# Mutating a nanobody against a Paenibacillus phage tail protein

Our target is a phage tail protein from Paenibacillus.

Target sequence: MTEQPRHRLLVKHVTGRVLLDTGKTGESFTIHDGNGDTRLGEGEGSWKIRVTGVPTAVATEIIRLRDELNLFHFIEQPDAEPPVRKWWMYGKRRHPEIMENASAAELQITVDARAAYSNDAV

Starting nanobody, numbered sequentially and not by an antibody scheme: QVQLVESGGGLVQAGGSLRLSCAASRSFSYIDLIGWYRQAPGKQRELVADISSGGSTDYADSVKGRFTIARDNAKNTAYLQMNSLKPEDTAVYYCNALYFDDEPGRLWGQGTQVTVSS

Every structure and every effect on binding that follows is a computer prediction, not a measurement.

## Round 1: Asp50

We begin in CDR2 with glutamate in place of Asp50, and the design ranks worse. The charge is kept on a longer side chain, and neither version holds a steady contact. Yet the nanobody shifts, bringing its Gln44 against target Arg94 and its Arg45 into a backbone-to-backbone hydrogen bond with target Arg93. Those gains don't explain the decline. The starting design remains our parent sequence.

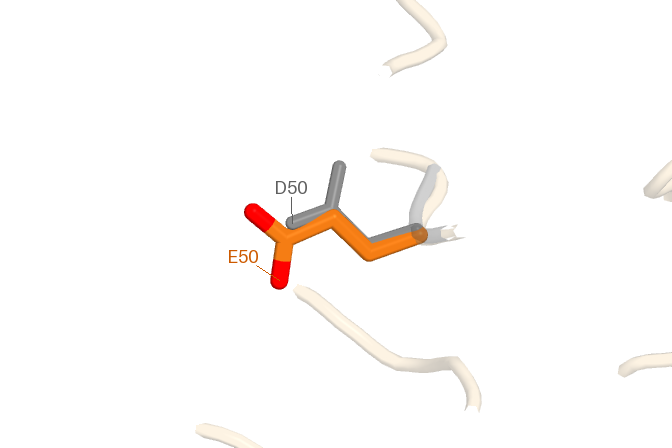
Glutamate (orange) in place of Asp50 (gray), with the old binder laid onto the new pose and no target residue, blue in other close-ups, near enough to draw. These views use one predicted model apiece and draw its polar contacts as dashes; some don't hold up in repeat predictions, and the text doesn't count them.

## Round 2: Leu98

In CDR3, phenylalanine in place of Leu98 has a strongly negative predicted effect. Leucine rests against the target's Trp88, and an aromatic ring might seem a natural partner for tryptophan. But the mutant cannot be placed on the target with confidence. Perhaps the ring is too bulky or rigid for this spot.

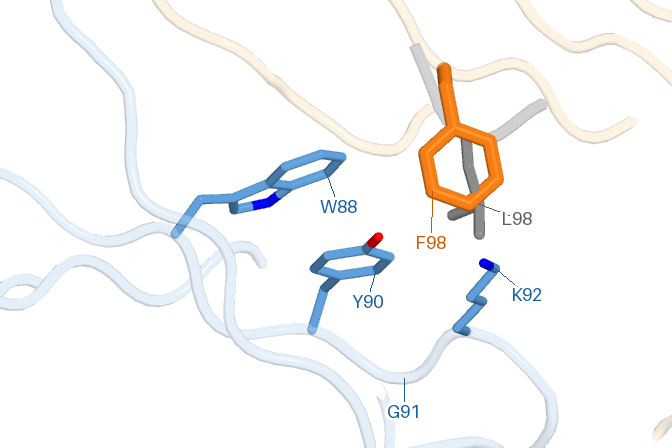
Phenylalanine in place of Leu98, with target Trp88, Tyr90, Gly91 and Lys92.

## Round 3: Asp58

Tyrosine in place of Asp58, in CDR2, is predicted to be helpful. The aspartate has no lasting partner, whereas tyrosine lies against the target's Arg93, and the binder's framework residue Leu47 now meets that arginine too. Arginine offers a flat charged group and a hydrocarbon stem, both good surfaces for a ring, which plausibly accounts for the gain. This becomes the parent sequence.

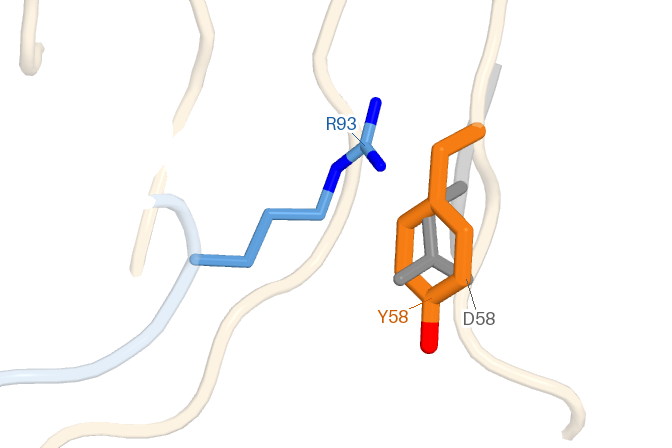
Tyrosine in place of Asp58, beside target Arg93.

## Round 4: Leu98

On this new background we again put phenylalanine in place of Leu98, and it ranks far worse. The parent's leucine now touches the target's Trp88, Tyr90 and Lys92, while the mutant has no reliable pose. Seeing the same result on two backgrounds strengthens the suspicion that the ring doesn't fit.

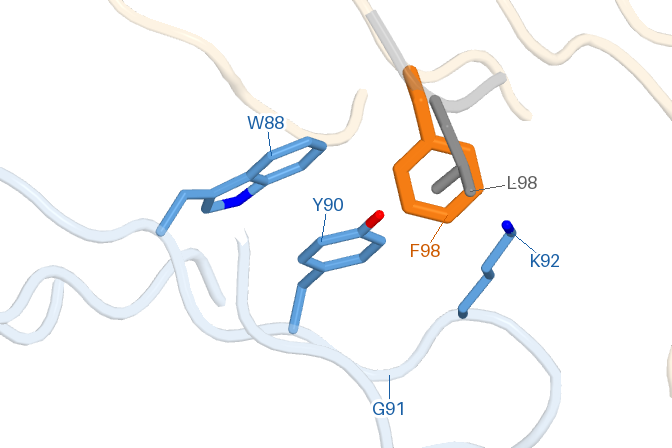
Phenylalanine in place of Leu98, among target Trp88, Tyr90, Gly91 and Lys92.

## Round 5: Gly105

Histidine in place of Gly105, in CDR3, is predicted to be very harmful. Both residues only graze the target's Asn70 and Trp88, so the differences lie elsewhere. The backbone hydrogen bond to target Asn70 passes from binder Arg106 to Pro104. The binder's Arg45 loses its salt bridge with target Glu68, and its Trp108 loses a hydrogen bond to the backbone of target Asp67. Histidine seems to disturb how the loop and framework sit, while adding little itself.

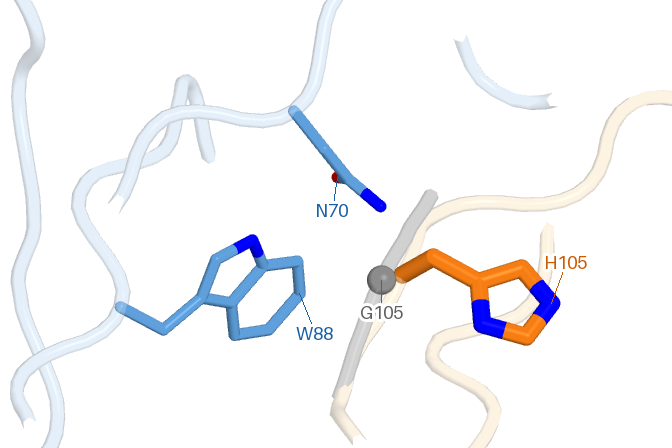
Histidine in place of Gly105, near target Asn70 and Trp88.

## Round 6: Pro104

With threonine in place of Pro104, the design ranks far worse. This CDR3 proline nestles among the target's aromatic Phe72, Trp88 and Tyr117; with threonine, no convincing complex emerges. Proline both restrains the backbone and presents a compact nonpolar ring, and a polar, branched residue probably does neither job as well.

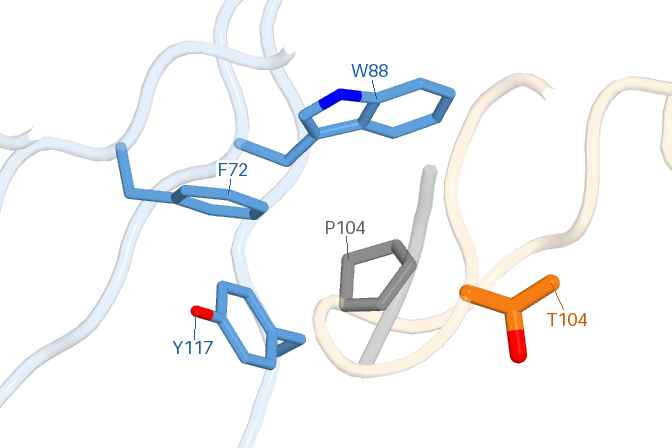
Threonine in place of Pro104, laid onto the earlier pose, with target Phe72, Trp88 and Tyr117.

## Round 7: Tyr58

Phenylalanine in place of Tyr58 is predicted to be harmless, ranking about level with the parent sequence. Either ring leans on the target's Arg93. Since the mutation removes only a hydroxyl, we can infer that the ring is what matters at this CDR2 position. The parent sequence keeps tyrosine.

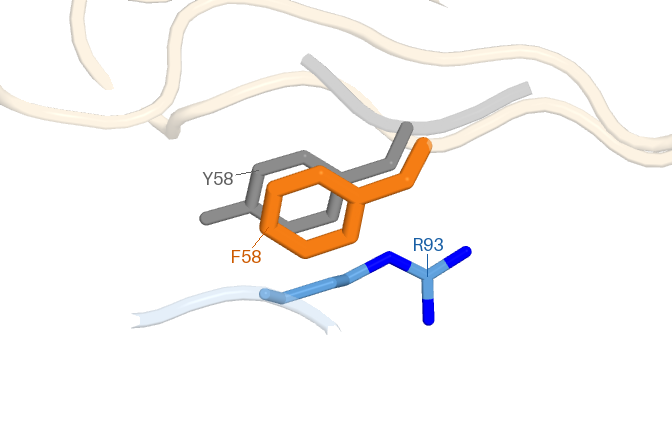
Phenylalanine in place of Tyr58, beside target Arg93.

## Round 8: Arg106

Now take tyrosine in place of Arg106, in CDR3: the predicted effect is positive. Arginine hydrogen-bonds through its backbone to target Asn70, and also bonds to the backbone of target Gly91 and Lys92. Tyrosine keeps the Asn70 and Gly91 bonds, gives up the one to Lys92, and settles against the target's Trp88, Tyr90, His95 and Pro96. The binder's Tyr37 also gains a hydrogen bond to target His95.

This patch is lined with rings, and tyrosine appears to suit it by supplying a broad packing surface while still offering a polar tip. We carry the mutation forward.

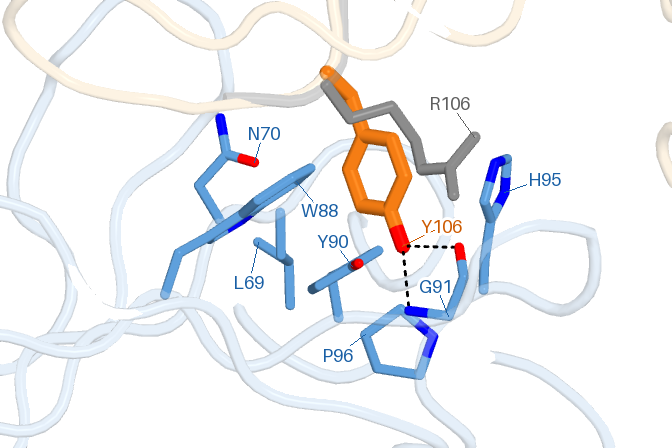
Tyrosine in place of Arg106, with target residues including Asn70, Trp88, Tyr90, Gly91, His95 and Pro96.

## Round 9: Pro104

Glycine in place of Pro104 is predicted to be very harmful. In the current parent sequence, proline sits against the target's Trp88 and Tyr117; with glycine, the nanobody's placement becomes uncertain. The mutation removes the side chain and frees the backbone at once, so lost packing and a looser loop are both possible causes.

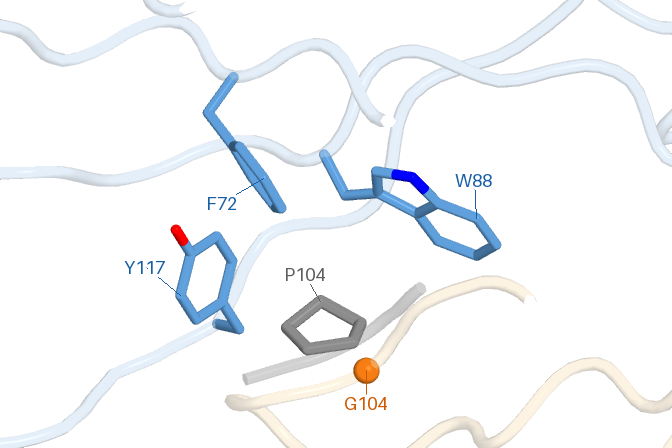
Glycine in place of Pro104, laid onto the earlier pose, with target Phe72, Trp88 and Tyr117.

## Round 10: Tyr106

What about phenylalanine in place of Tyr106? It ranks far worse. Tyrosine combines ring packing with a hydrogen bond to the backbone of target Gly91, and without its hydroxyl we get no trustworthy pose. That suggests the polar tip anchors the ring, and recall that arginine also reaches that backbone. The same swap is neutral at binder position 58, so a hydroxyl's value depends on its surroundings.

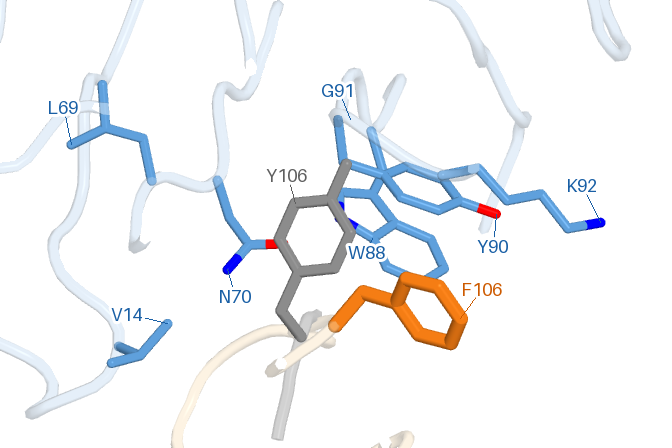
Phenylalanine in place of Tyr106, with target residues including Asn70, Trp88, Tyr90 and Gly91.

## Round 11: Pro104

For isoleucine in place of Pro104, the predicted effect is strongly negative. A nonpolar side chain could in principle take over proline's contacts with target Trp88 and Tyr117, but the mutant finds no dependable position. Taken with threonine and glycine, this points to proline's particular shape or backbone restraint, beyond simple hydrophobicity.

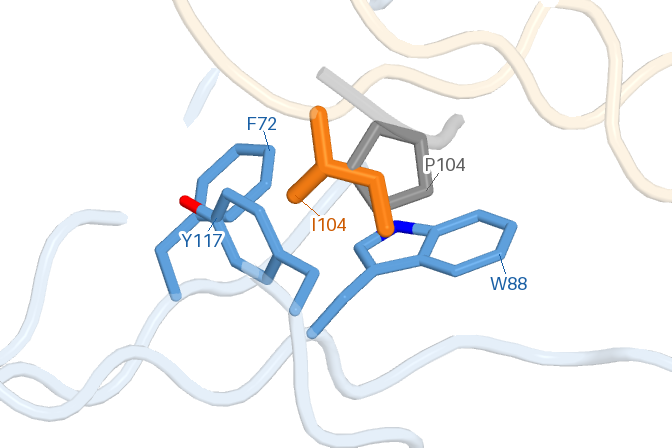
Isoleucine in place of Pro104, with target Phe72, Trp88 and Tyr117.

## Round 12: Leu98

Glutamate in place of Leu98 ranks far worse. Where leucine touches the target's Trp88, Tyr90 and Lys92, glutamate holds on to nothing, even though a salt bridge to the lysine might look possible. The pose moves, binder Leu33 leaves target Lys92 and Arg93, and binder Tyr37 loses its bond to target His95. A charge is probably unwelcome against this largely aromatic surface.

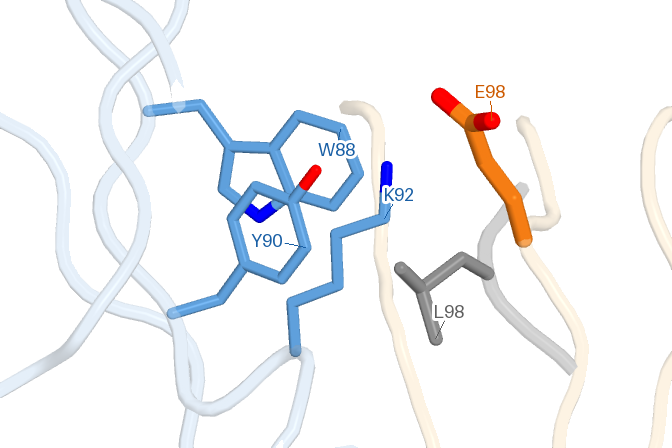
Glutamate in place of Leu98, with target Trp88, Tyr90 and Lys92.

## Round 13: Glu103

Arginine in place of Glu103, in CDR3, has a large negative predicted effect. The glutamate forms a salt bridge with the target's Lys12 and lies against its Phe72. With arginine, the complex can no longer be modelled confidently. Putting a positive charge near that lysine is a likely cause, although the extra length could matter too.

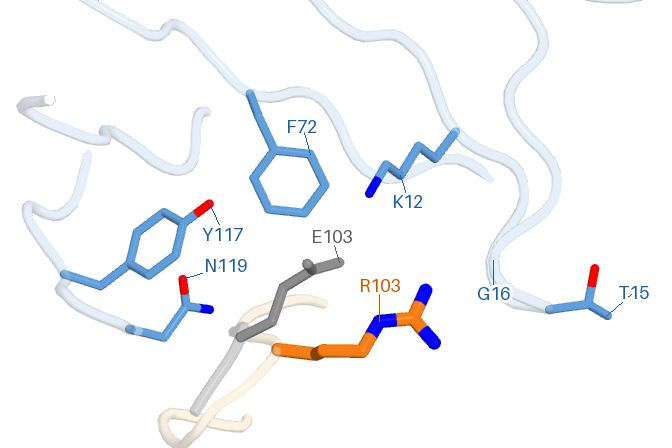
Arginine in place of Glu103, with target residues including Lys12, Phe72, Tyr117 and Asn119.

## Round 14: Leu98

Isoleucine in place of Leu98 is predicted to be very harmful. Both isomers contact the target's Trp88, Tyr90 and Lys92. Elsewhere, binder Phe100 picks up target Ala115, while the hydrogen bond from binder Tyr37 to target His95 disappears. These changes hardly explain so large a drop. Alongside phenylalanine and glutamate, the result suggests that the site is sensitive to leucine's exact shape.

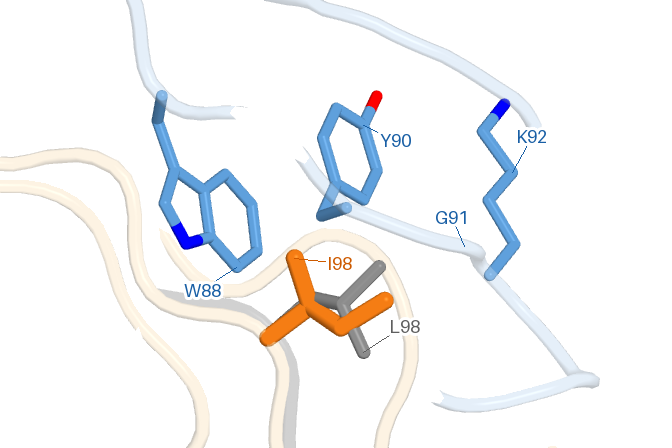
Isoleucine in place of Leu98, with target Trp88, Tyr90, Gly91 and Lys92.

## Round 15: Asn96

At the base of CDR3, leucine in place of Asn96 ranks far worse. Asparagine only brushes the target's His95, and leucine makes no persistent contact. But binder Tyr106 loses both its backbone hydrogen bond to target Asn70 and its packing against target Pro96. The small polar residue may therefore help support the loop that positions Tyr106.

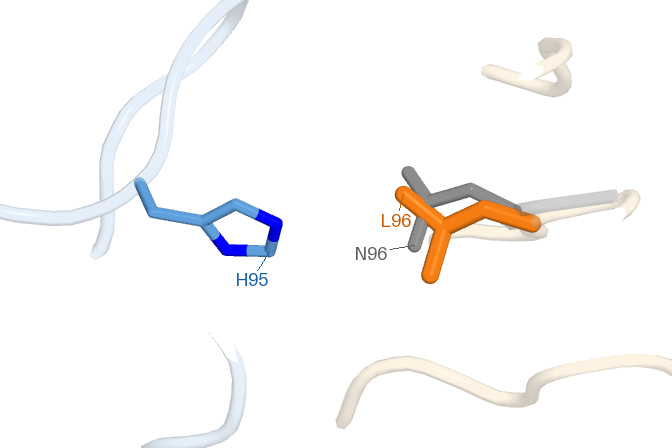
Leucine in place of Asn96, near target His95.

## Round 16: Phe100

With leucine in place of Phe100, also in CDR3, the predicted effect is strongly negative. Phenylalanine spans the target's Trp88 and Tyr90, whereas leucine reaches only Trp88. Binder Tyr37 again loses its hydrogen bond to target His95. The smaller side chain presumably covers too little of this aromatic surface.

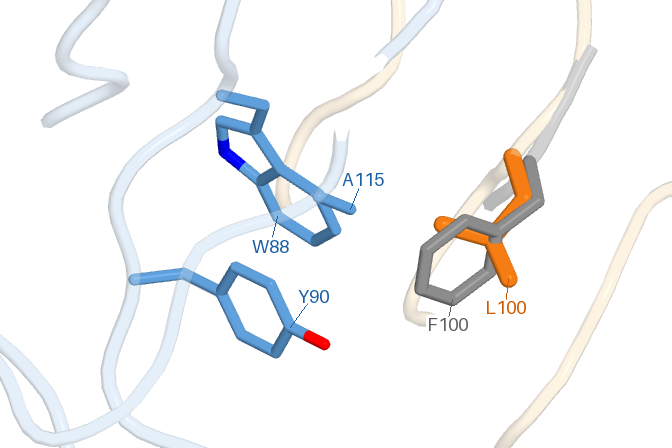
Leucine in place of Phe100, with target Trp88, Tyr90 and Ala115.

## Round 17: Gly105

Arginine in place of Gly105 ranks better. Glycine skims the target's Asn70 and Trp88, and arginine does little more, adding a faint touch on Phe72. Around it, though, binder Arg45 now rests on target Asp67, binder Asn96 hydrogen-bonds to target His95, and binder Tyr106 packs against target Asn70.

The benefit looks indirect, perhaps through the seating of the loop. Evidently a side chain can fit here, but the contacts don't tell us why arginine and histidine differ, and the two are tested on different parents. This becomes the parent sequence.

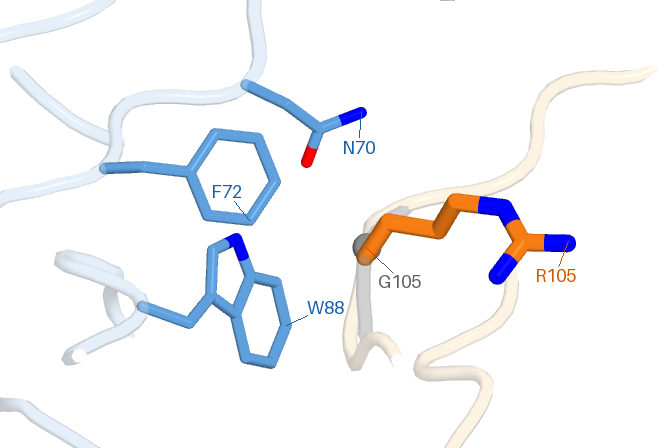
Arginine in place of Gly105, near target Asn70, Phe72 and Trp88.

## Round 18: Leu33

In CDR1, aspartate in place of Leu33 is predicted to be very harmful. Leucine lies against the target's Lys92, and although aspartate offers the opposite charge, the mutant yields no credible pose. Leucine probably uses the lysine's hydrocarbon stem, a surface that a short, charged side chain would cover poorly.

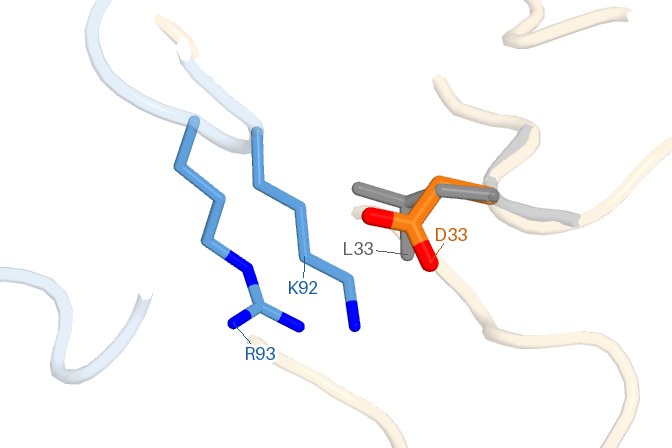
Aspartate in place of Leu33, laid onto the earlier pose, with target Lys92 and Arg93.

## What this target wants

The best design comes from round 17 and ranks far better than the start, with a confidently predicted interface. It carries tyrosine in place of Asp58, arginine in place of Gly105 and tyrosine in place of Arg106.

Final sequence: QVQLVESGGGLVQAGGSLRLSCAASRSFSYIDLIGWYRQAPGKQRELVADISSGGSTYYADSVKGRFTIARDNAKNTAYLQMNSLKPEDTAVYYCNALYFDDEPRYLWGQGTQVTVSS

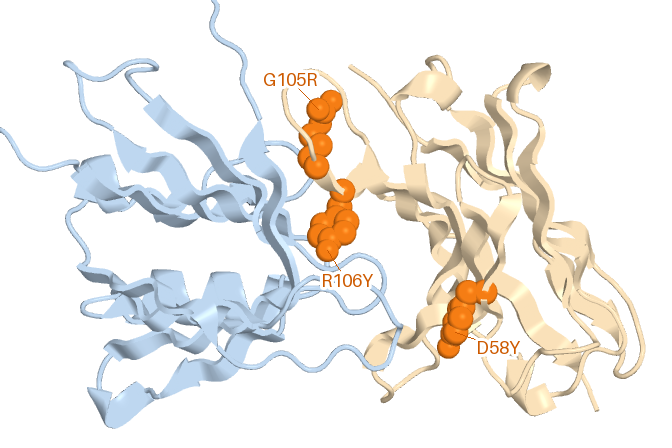
The whole final complex, with the target pale blue, the binder pale orange and the side chains that differ from the start as orange spheres.

The predictions favor a CDR3 closely fitted around the target's Trp88 and its aromatic neighbors. On the binder, that means leucine at 98, phenylalanine at 100, proline at 104 and tyrosine at 106, which both packs and hydrogen-bonds to the target's backbone. Asparagine at 96 and arginine at 105 are favored, apparently in supporting roles. Glutamate is preferred to arginine at 103, although in the final model it lies against target Phe72 and Tyr117 without its earlier salt bridge.

Around the target's Lys92 and Arg93, the predictions favor packing surfaces: leucine at binder position 33 and an aromatic ring at 58. Charge has a place too, since binder Asp50 ends up in a salt bridge with that arginine. The framework completes the modelled interface through Tyr37, Arg45, Leu47 and Trp108, none of which is mutated here.

The predictions argue against swapping the leucines at 33 and 98 for acids, reversing the charge at 103, replacing the proline or putting histidine at 105. They also warn against assuming that a conservative mutation is safe: on this target, lengthening Asp50, moving the branch of Leu98 or removing the hydroxyl of Tyr106 is each enough to make a design rank worse.